The target is a DUF6415 family natural product biosynthesis protein from Streptomyces, possibly a single domain of it: MSDTREMASGTAPLDLATMREAVDRLLDPDAVPDALPPVREELVTLTLQIRGHLQLILSELEQSIGRLQPGSVCRYTLRQCLWEAHSRLEAQPSSRYGGEVGHARRLARVLRALCEHYEQMAQPPS

The starting binder is a helical miniprotein of 77 residues: DELIKEVKEVLSKEDIKDLKRNREALEKKLKKGDFEAFLEYLNNEGYVRLFGVFSYVYYKYGPRALVEVFEELLKIR

Backbone model:
């Protein structure tokens, strides 16, 4: 229930490994070999987990975007990813666009993108 | 070019794989000179980082730069 929450609040880095595990369940066939999308109950659980991860990483990145150089590719791209994440959190599943599975995968893609931004911002510049 | 180096630092290996999976559809839009369709395709398909990078390139440096960046990124494994 509280593994990511039991980290010391305010000082602990985000647990990207846990976030990426949830993403990989939806996006990486090798993470679930030969498997079709998760069954409905597992899909609901994964979707809730990814939404929670998005809320957490969005909070961190929105506080950190000001550290990026104005006019840089990284800052521009992060701003676009933040906007898209908010949009997808508000969106509803659509039967025309893959239903609940399609919705979960769109959330997972934006979470993957935010994880990449978070990791890149944690590394020293080359 | 500094732009291409910066773009390569932002995009991950997964972003490059996504780009290559969509190469033919994206190339068709570029051959028609329909750069807005190129960007709209990336946005509609949910490739958020590619959309952000190519939007940046297109609006800041123009369509020639977009094509050059696209072609350079396709050369990456």
């Amino acid at each position: 229930m509280s593994d990511t929450r039991e980290m010391a609040s305010g000082t602990a880095p985000l647990d990207l490994a846990t976030m990426r595990e949830a993403v990989d369940r939806l996006l990486d066939p090798d993470a679930v070999p030969d498997a079709l999308p998760p069954v409905r109950e597992e899909l609901v659980t994964l979707t809730l987990q990814i939404r929670g991860h998005l809320q957490l990483i969005l909070s961190e990145l929105e506080q950190s975007i000001g550290r990026l150089q104005p006019g840089s590719v990284c800052r521009y791209t992060l701003r676009q990813c933040l906007w898209e994440a908010h949009s997808r959190l508000e969106a509803q599943p659509s039967s025309r666009y893959g239903g609940e599975v399609g919705h979960a995968r769109r959330l997972a893609r934006v979470l993957r993108a935010l994880c990449e931004h978070y990791e890149q911002m944690a590394q020293p510049p080359s | 070019d500094e732009l291409i180096k910066e773009v390569k630092e932002v995009l991950s290996k997964e972003d490059i794989k996504d780009l290559k999976r969509n190469r033919e559809a994206l190339e068709k839009k570029l051959k028609k000179g329909d750069f807005e369709a190129f960007l709209e395709y990336l946005n509609n398909e949910g490739y958020v980082r590619l959309f952000g990078v190519f939007s940046y390139v297109y609006y800041k440096y123009g369509p020639r730069a977009l094509v050059e960046v696209f072609e350079e990124l396709l050369k990456i494994r």

The site lies mainly on two helical stretches of the target. One presents Val73, Tyr76, Thr77, Cys81 and Glu84, and the other Arg109, Val110, Arg112, Ala113, Glu116 and His117. The binder meets this mixture of nonpolar and charged side chains chiefly with helices 1, 2 and 4.

All structures and binding changes here are computed, not measured, and reflect how a structure prediction model rates each variant's interface. Each design is made from, and compared with, the best so far, called the parent sequence. Replacements are always in the binder.

## Design 1

Glu45Gln and Val53Ala together leave predicted binding about the same. Position 45, in helix 3, only grazes target Arg109 as either acid or amide. In helix 4, the smaller Ala53 gives up a marginal contact with target Val73 and keeps one with Thr77. Neither replacement is kept.

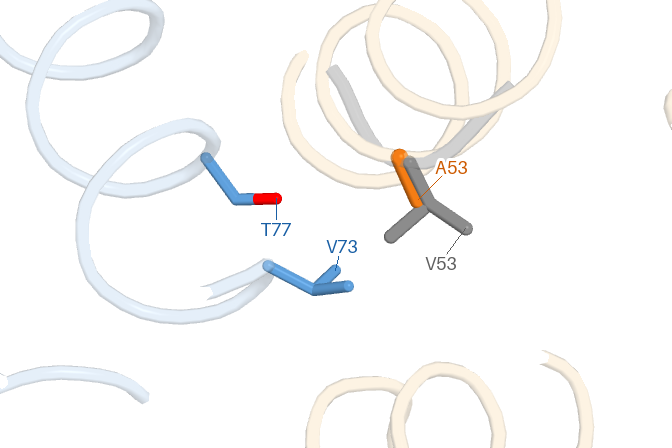
Val53Ala beside target Val73 and Thr77, with the old side chain gray, the new one orange and target residues blue. Throughout, dashed lines are the polar contacts of just the one model drawn; some don't hold up in repeat predictions, and the text doesn't count them.

## Design 2

Tyr47Phe with Arg49Lys is predicted to boost binding greatly. Either ring at loop position 47 just brushes target Arg109. Lys49, in helix 4, preserves the arginine's packing against target Thr77 and Ala113, but exchanges a hydrogen bond to His117 for a salt bridge with Glu116. That charge pair plausibly outweighs two drawbacks: binder Ser12 stops packing against Glu116, and binder Asp15 brings a like charge near it. This design becomes the parent sequence.

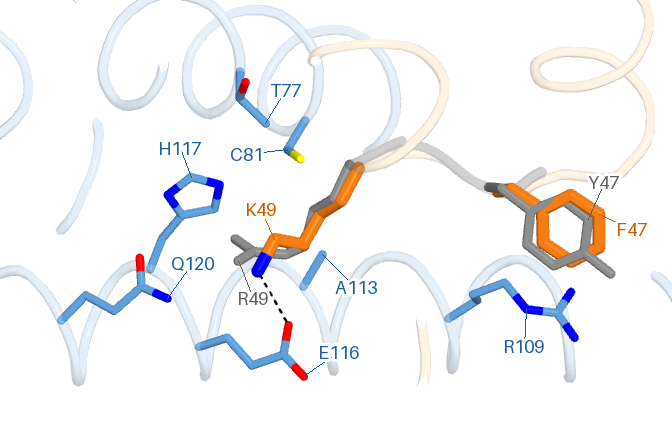
Arg49Lys and Tyr47Phe, with target residues including Thr77, Arg109, Ala113, Glu116 and His117.

## Design 3

Glu6Leu and Glu14Gln bring a predicted loss. Glu6, in helix 1, rests against target Val73 and hydrogen-bonds to its backbone; leucine cannot make that bond and hardly reaches the valine. Binder Val7, Lys49 and Tyr56 also lose packing. Position 14, in helix 2, stays in faint contact with target Arg112, so the contacts point to position 6 without isolating it.

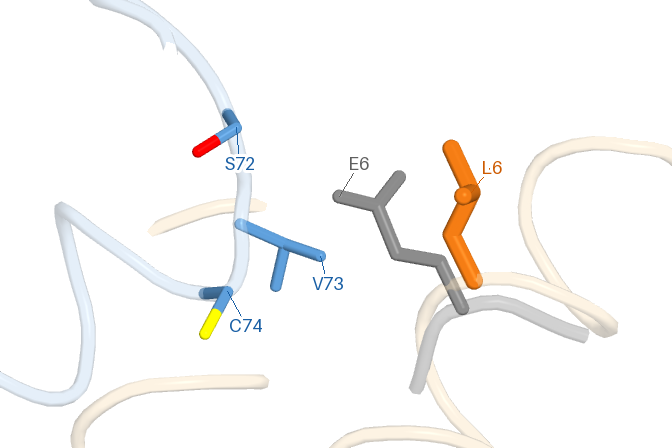
Glu6Leu near target Ser72, Val73 and Cys74.

## Design 4

Combining Glu9Lys, Ser12Thr, Lys49Ile and Phe51Met is predicted to diminish binding sharply. Target Glu116 loses both its salt bridge with binder Lys49 and its hydrogen bond from Ser12. Ile49 and Thr12 offer only packing, probably a poor exchange beside a carboxylate. Lys9 remains peripheral, Met51 has no stable contact, and binder Glu6 and Val7 let go of target Val73. No single replacement can be blamed.

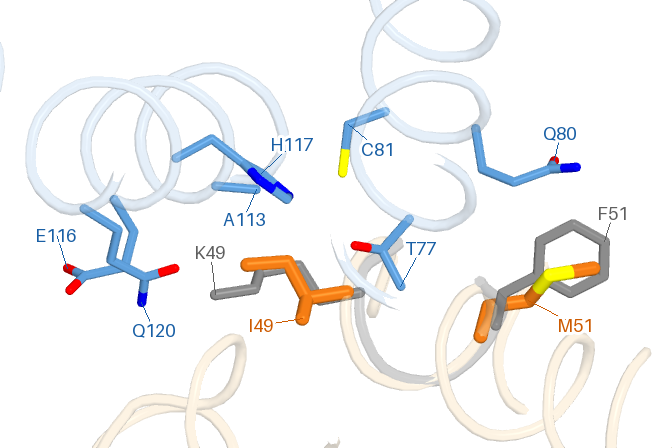
Lys49Ile and Phe51Met, with target residues including Thr77, Gln80, Ala113, Glu116 and His117.

## Design 5

Glu36Lys makes no appreciable difference to predicted binding. Neither side chain at this helix 3 position holds a contact with the target, which probably explains why a charge reversal is tolerated. The parent sequence stands.

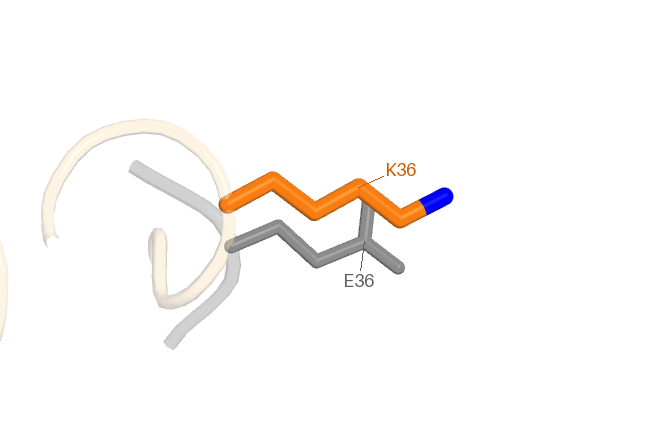
Glu36Lys, with no target residue close enough to draw.

## Design 6

A large predicted loss follows from Phe51Leu and Val53Leu, both in helix 4. Position 51 trades a glancing contact with target Gln80 for one with Glu84, while position 53 still skims Val73 and Thr77. Elsewhere, binder Glu45 gains a backbone hydrogen bond to target Arg109, but binder Val7, Lys49 and Tyr56 lose packing. The pair may therefore alter how the helices sit on the site.

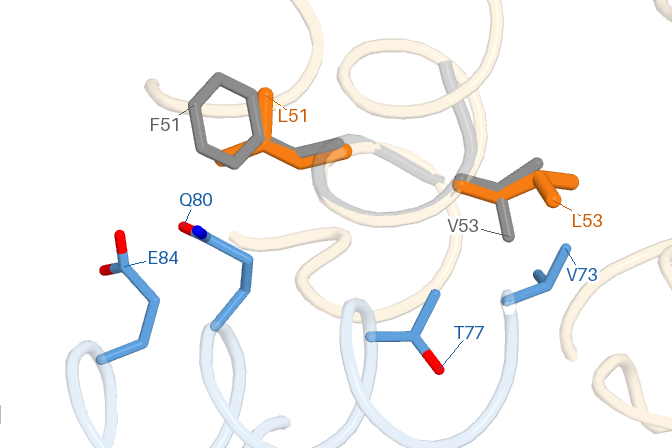
Val53Leu and Phe51Leu beside target Val73, Thr77, Gln80 and Glu84.

## Design 7

With Tyr56Phe, predicted binding is essentially unchanged. Removing the hydroxyl from this helix 4 residue removes a hydrogen bond to the backbone of target Gly71, yet the ring still lies against Gly71, Ser72, Val73 and Tyr76. The ring thus appears to matter more than the bond. The parent sequence keeps its tyrosine.

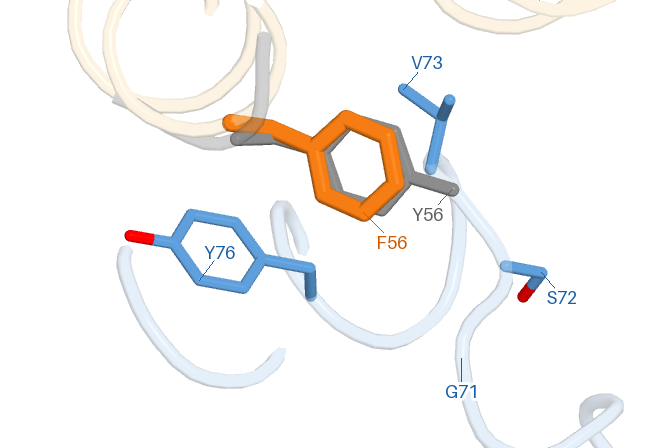
Tyr56Phe with target Gly71, Ser72, Val73 and Tyr76.

## Design 8

Glu6Val is predicted to diminish binding. Valine maintains packing against target Val73 but cannot hydrogen-bond to its backbone, and binder Val7 and Lys49 lose packing as they do in design 3. Both results suggest that position 6 helps seat the binder through a polar contact that a hydrocarbon cannot supply.

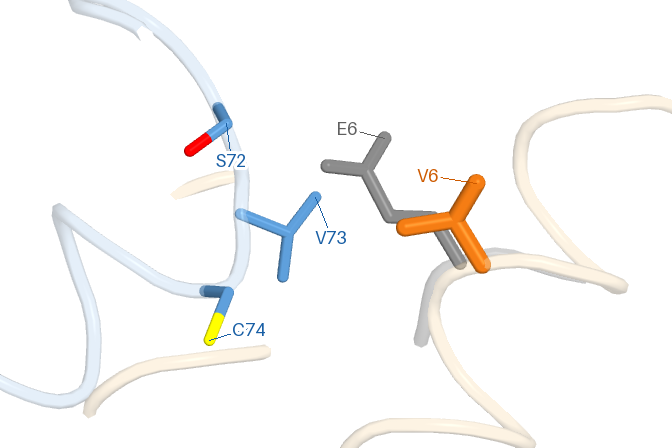
Glu6Val near target Ser72, Val73 and Cys74.

## Design 9

Asn44Lys and Glu45Asn, in helix 3, are predicted to be roughly neutral. Position 44 bonds to target Arg106 through its backbone, which lysine can also do, and position 45 remains at the fringe of Arg106 and Arg109. Binder Ser12 gains some packing while Ser55 loses some. The pair is not carried forward.

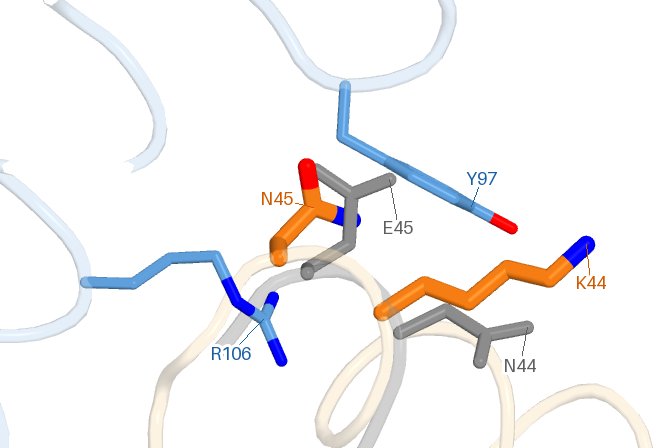
Asn44Lys and Glu45Asn beside target Tyr97 and Arg106.

## Design 10

Phe47Tyr, which restores the starting residue, gives a predicted gain. Tyrosine settles against target Arg109, which phenylalanine only brushes, and binder Ser12 regains its packing with target Glu116. This new parent sequence differs from the start only by Arg49Lys, so the lysine can now be credited with the predicted gain in design 2.

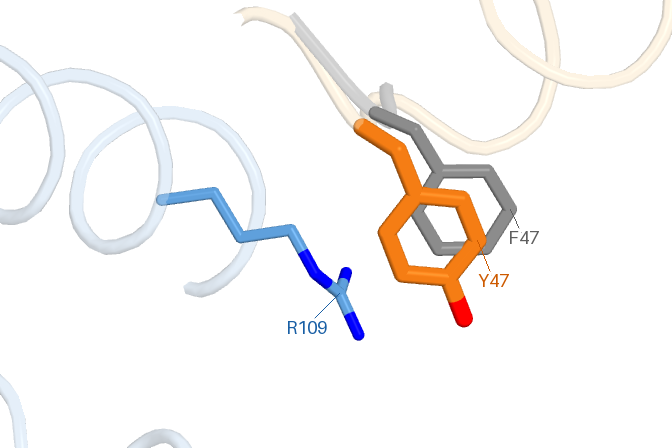
Phe47Tyr beside target Arg109.

## Design 11

Glu14Tyr, Phe51His, Tyr56Phe and Lys75Ala produce a large predicted loss. In the current parent sequence Glu14 lies against target Arg112, whereas Tyr14 merely grazes Glu116. Binder Ser12, Asn44 and Tyr47 also lose contacts. His51 remains marginal, Phe56 keeps the ring packing without the hydrogen bond, and position 75 in helix 5 has no lasting contact. Position 14 is a suspect, although this design cannot prove it.

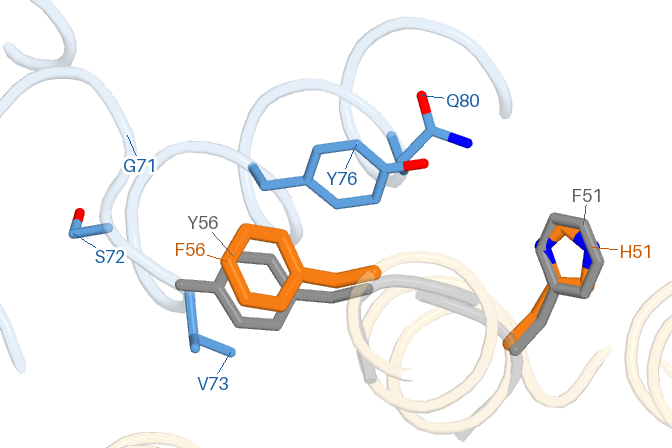
Tyr56Phe and Phe51His with target Gly71, Ser72, Val73, Tyr76 and Gln80.

## Design 12

Phe51Arg alone is predicted to diminish binding. Both side chains scarcely touch target Gln80, so their direct contacts do not explain the result. Backbone hydrogen bonds shift elsewhere: binder Glu9 and Asn44 lose theirs to target Gln120 and Arg106, while binder Asn43 gains one to target Arg88. Phenylalanine may support the interface indirectly.

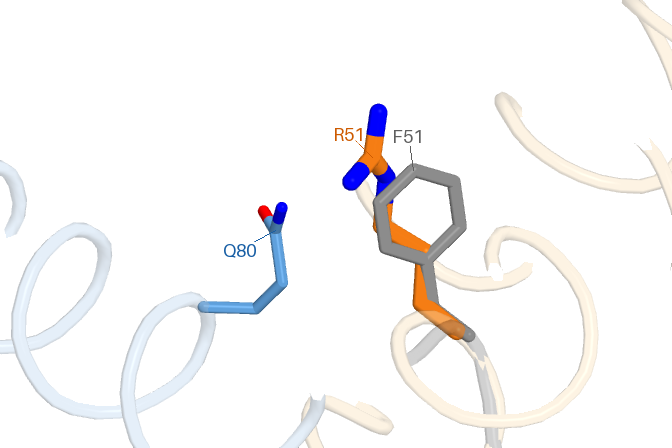
Phe51Arg beside target Gln80.

## Design 13

Ser12Ala, Glu45Phe, Gly46Glu and Lys60Arg together are predicted to diminish binding greatly. Glu46, in the loop, forms salt bridges with target Arg88, Arg106 and Arg109, where glycine makes little contact. However, Ala12 cannot hydrogen-bond to target Glu116, Phe45 finds no steady partner, and binder Glu14, Asn44 and Tyr47 lose contacts. Position 60 stays peripheral. Attractive new charge pairs evidently do not guarantee a better interface overall.

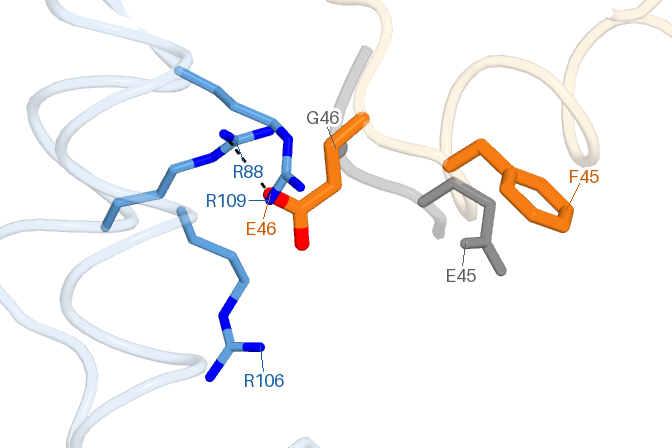
Gly46Glu and Glu45Phe with target Arg88, Arg106 and Arg109.

## Design 14

On its own, Glu14Tyr causes a large predicted loss. Glutamate rests against target Arg112, but the tyrosine variant cannot be placed reliably on the target, so its contacts are unknown. This replacement could be enough to account for design 11, perhaps because the long phenolic side chain fits poorly here.

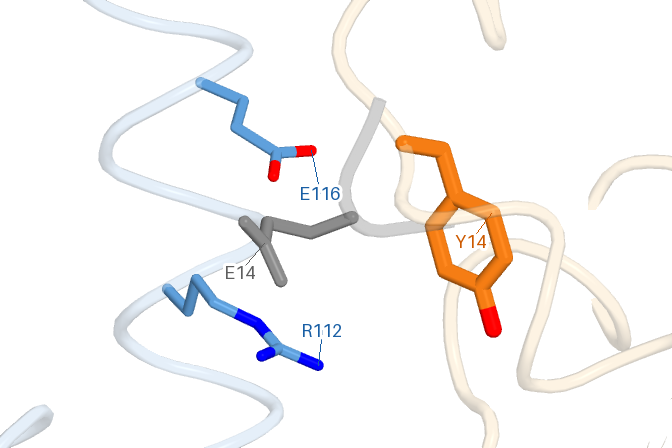
Glu14Tyr with target Arg112 and Glu116.

## Design 15

Pairing Glu14Tyr with Phe51Arg also gives a large predicted loss. Tyr14 leaves target Arg112 for a slight contact with Glu116, and Arg51 has no stable partner. Binder Ser12, Asn44 and Tyr47 lose the same contacts as in design 11, and the parent sequence stands.

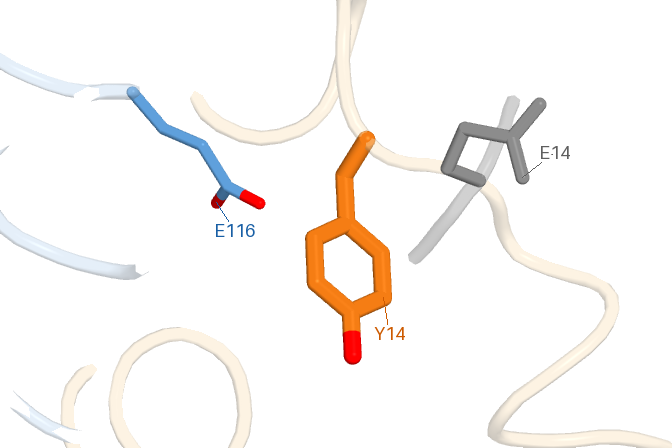
Glu14Tyr near target Glu116, with the old binder laid onto the new pose.

## Design 16

Glu14His, Glu45Met, Val48Pro and Tyr56Phe are together predicted to boost binding. His14 stays against target Arg112, so a negative charge seems unnecessary there. Met45 reaches target Tyr97, an aromatic partner well suited to methionine, and its backbone hydrogen-bonds to Arg109. Pro48 keeps valine's packing with target Cys81, Glu84 and Val110 and adds Arg109; it sits at the start of helix 4, where proline is readily accommodated. Phe56 behaves as before.

Binder Asn43 and Gly46 gain backbone hydrogen bonds to target Arg88 and Arg109, while binder Asn44 loses its bond and Ser12 its packing. A closer fit around the loop is a plausible explanation, though no one replacement can take the credit. All four enter the parent sequence.

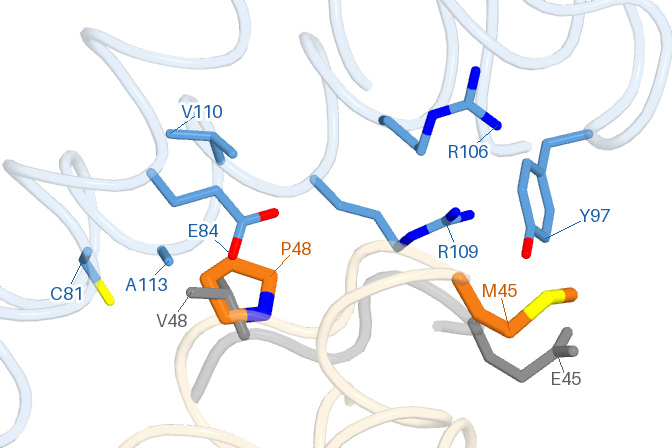
Val48Pro and Glu45Met, with target residues including Cys81, Glu84, Tyr97, Arg109 and Val110.

## Design 17

Asp18Ala is predicted to diminish binding severely. Aspartate, in helix 2, forms a salt bridge with target Arg112, whereas alanine makes no steady contact. Although binder Val7 regains target Val73, binder Asn44 and Met45 come away from target Tyr97, and binder Pro48 from target Cys81. The salt bridge may help orient the whole binder, and Asp18 is retained.

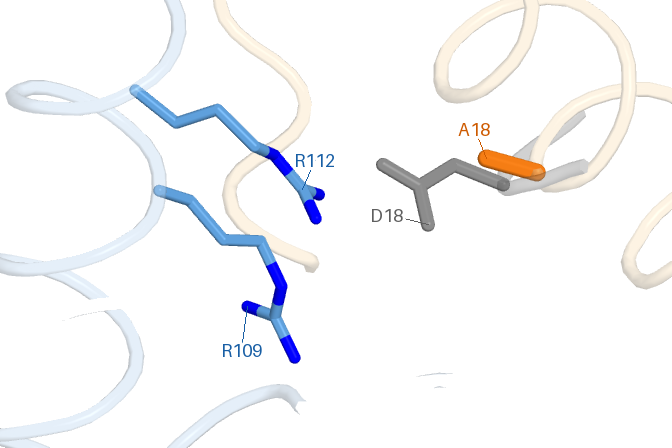
Asp18Ala with target Arg109 and Arg112.

## Design 18

Ile4Met with His14Tyr leads to a large predicted loss. In the parent sequence, Ile4 of helix 1 has no stable target contact, while His14 lies against target Arg112. The variant's placement is too uncertain for its contacts to be read, but the result matches every other design carrying Tyr14.

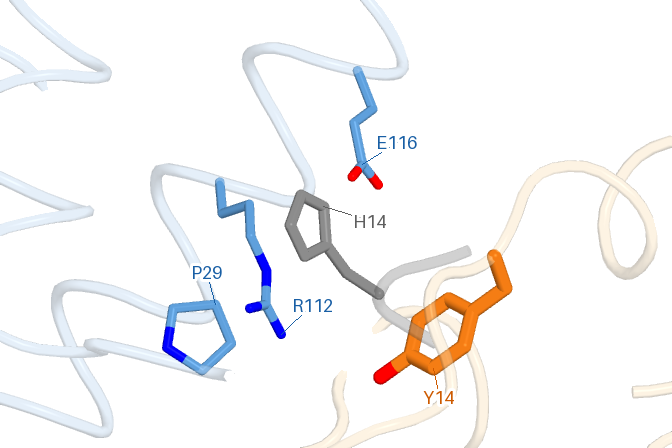
His14Tyr near target Pro29, Arg112 and Glu116, with the variant laid onto the earlier design's pose.

## Design 19

For Pro48Ala, the predicted loss is large. Alanine still meets target Cys81 and Glu84 but no longer packs against Arg109 or Val110. Binder Asn44 and Met45 lose target Tyr97, and binder Gly46 loses its hydrogen bond to target Arg109. Both valine and proline reach Val110, suggesting that alanine is too small; proline's rigidity may also steady the adjoining loop.

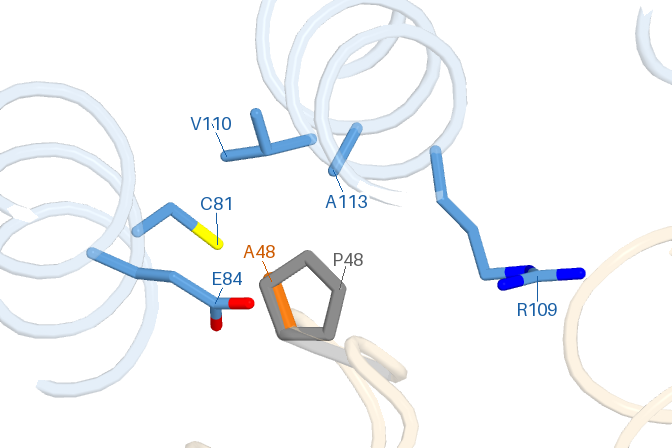
Pro48Ala with target Cys81, Glu84, Arg109, Val110 and Ala113.

## The final sequence

Design 16 is the best overall, with a confidently modelled interface and a large predicted gain over the start. It carries Glu14His, Glu45Met, Val48Pro, Arg49Lys and Tyr56Phe: DELIKEVKEVLSKHDIKDLKRNREALEKKLKKGDFEAFLEYLNNMGYPKLFGVFSFVYYKYGPRALVEVFEELLKIR

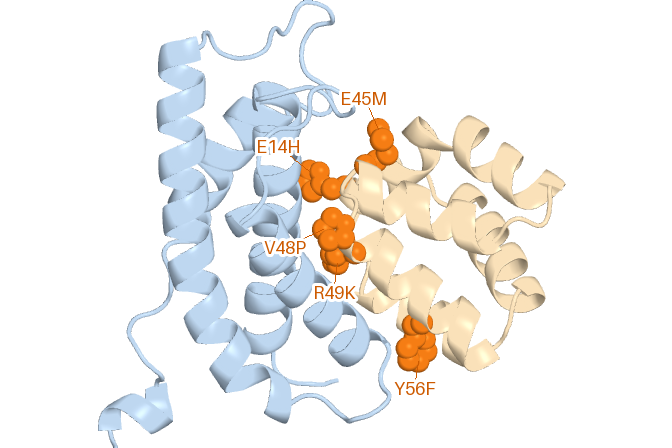
The final complex, with the target pale blue, the binder pale orange and side chains that differ from the start as orange spheres.

The predictions favor a binder with two well-placed charges: Asp18 opposite target Arg112, and lysine in preference to arginine at position 49, opposite target Glu116. They also favor enough bulk at position 48 to span target Cys81 and Val110, as proline does, and Tyr47 against target Arg109. Met45 against target Tyr97 belongs to the best combination but is untested alone.

Around target Val73, the modelled interface uses binder Val10 for packing, Glu6 for a hydrogen bond to the target backbone, and either phenylalanine or tyrosine at position 56. Binder position 14 accepts glutamate or histidine.

The predictions argue against tyrosine at position 14, alanine at 18 or 48, and nonpolar side chains at 6. They also favor keeping Phe51: despite its minimal contact with the target, every design that replaces it shows a predicted loss.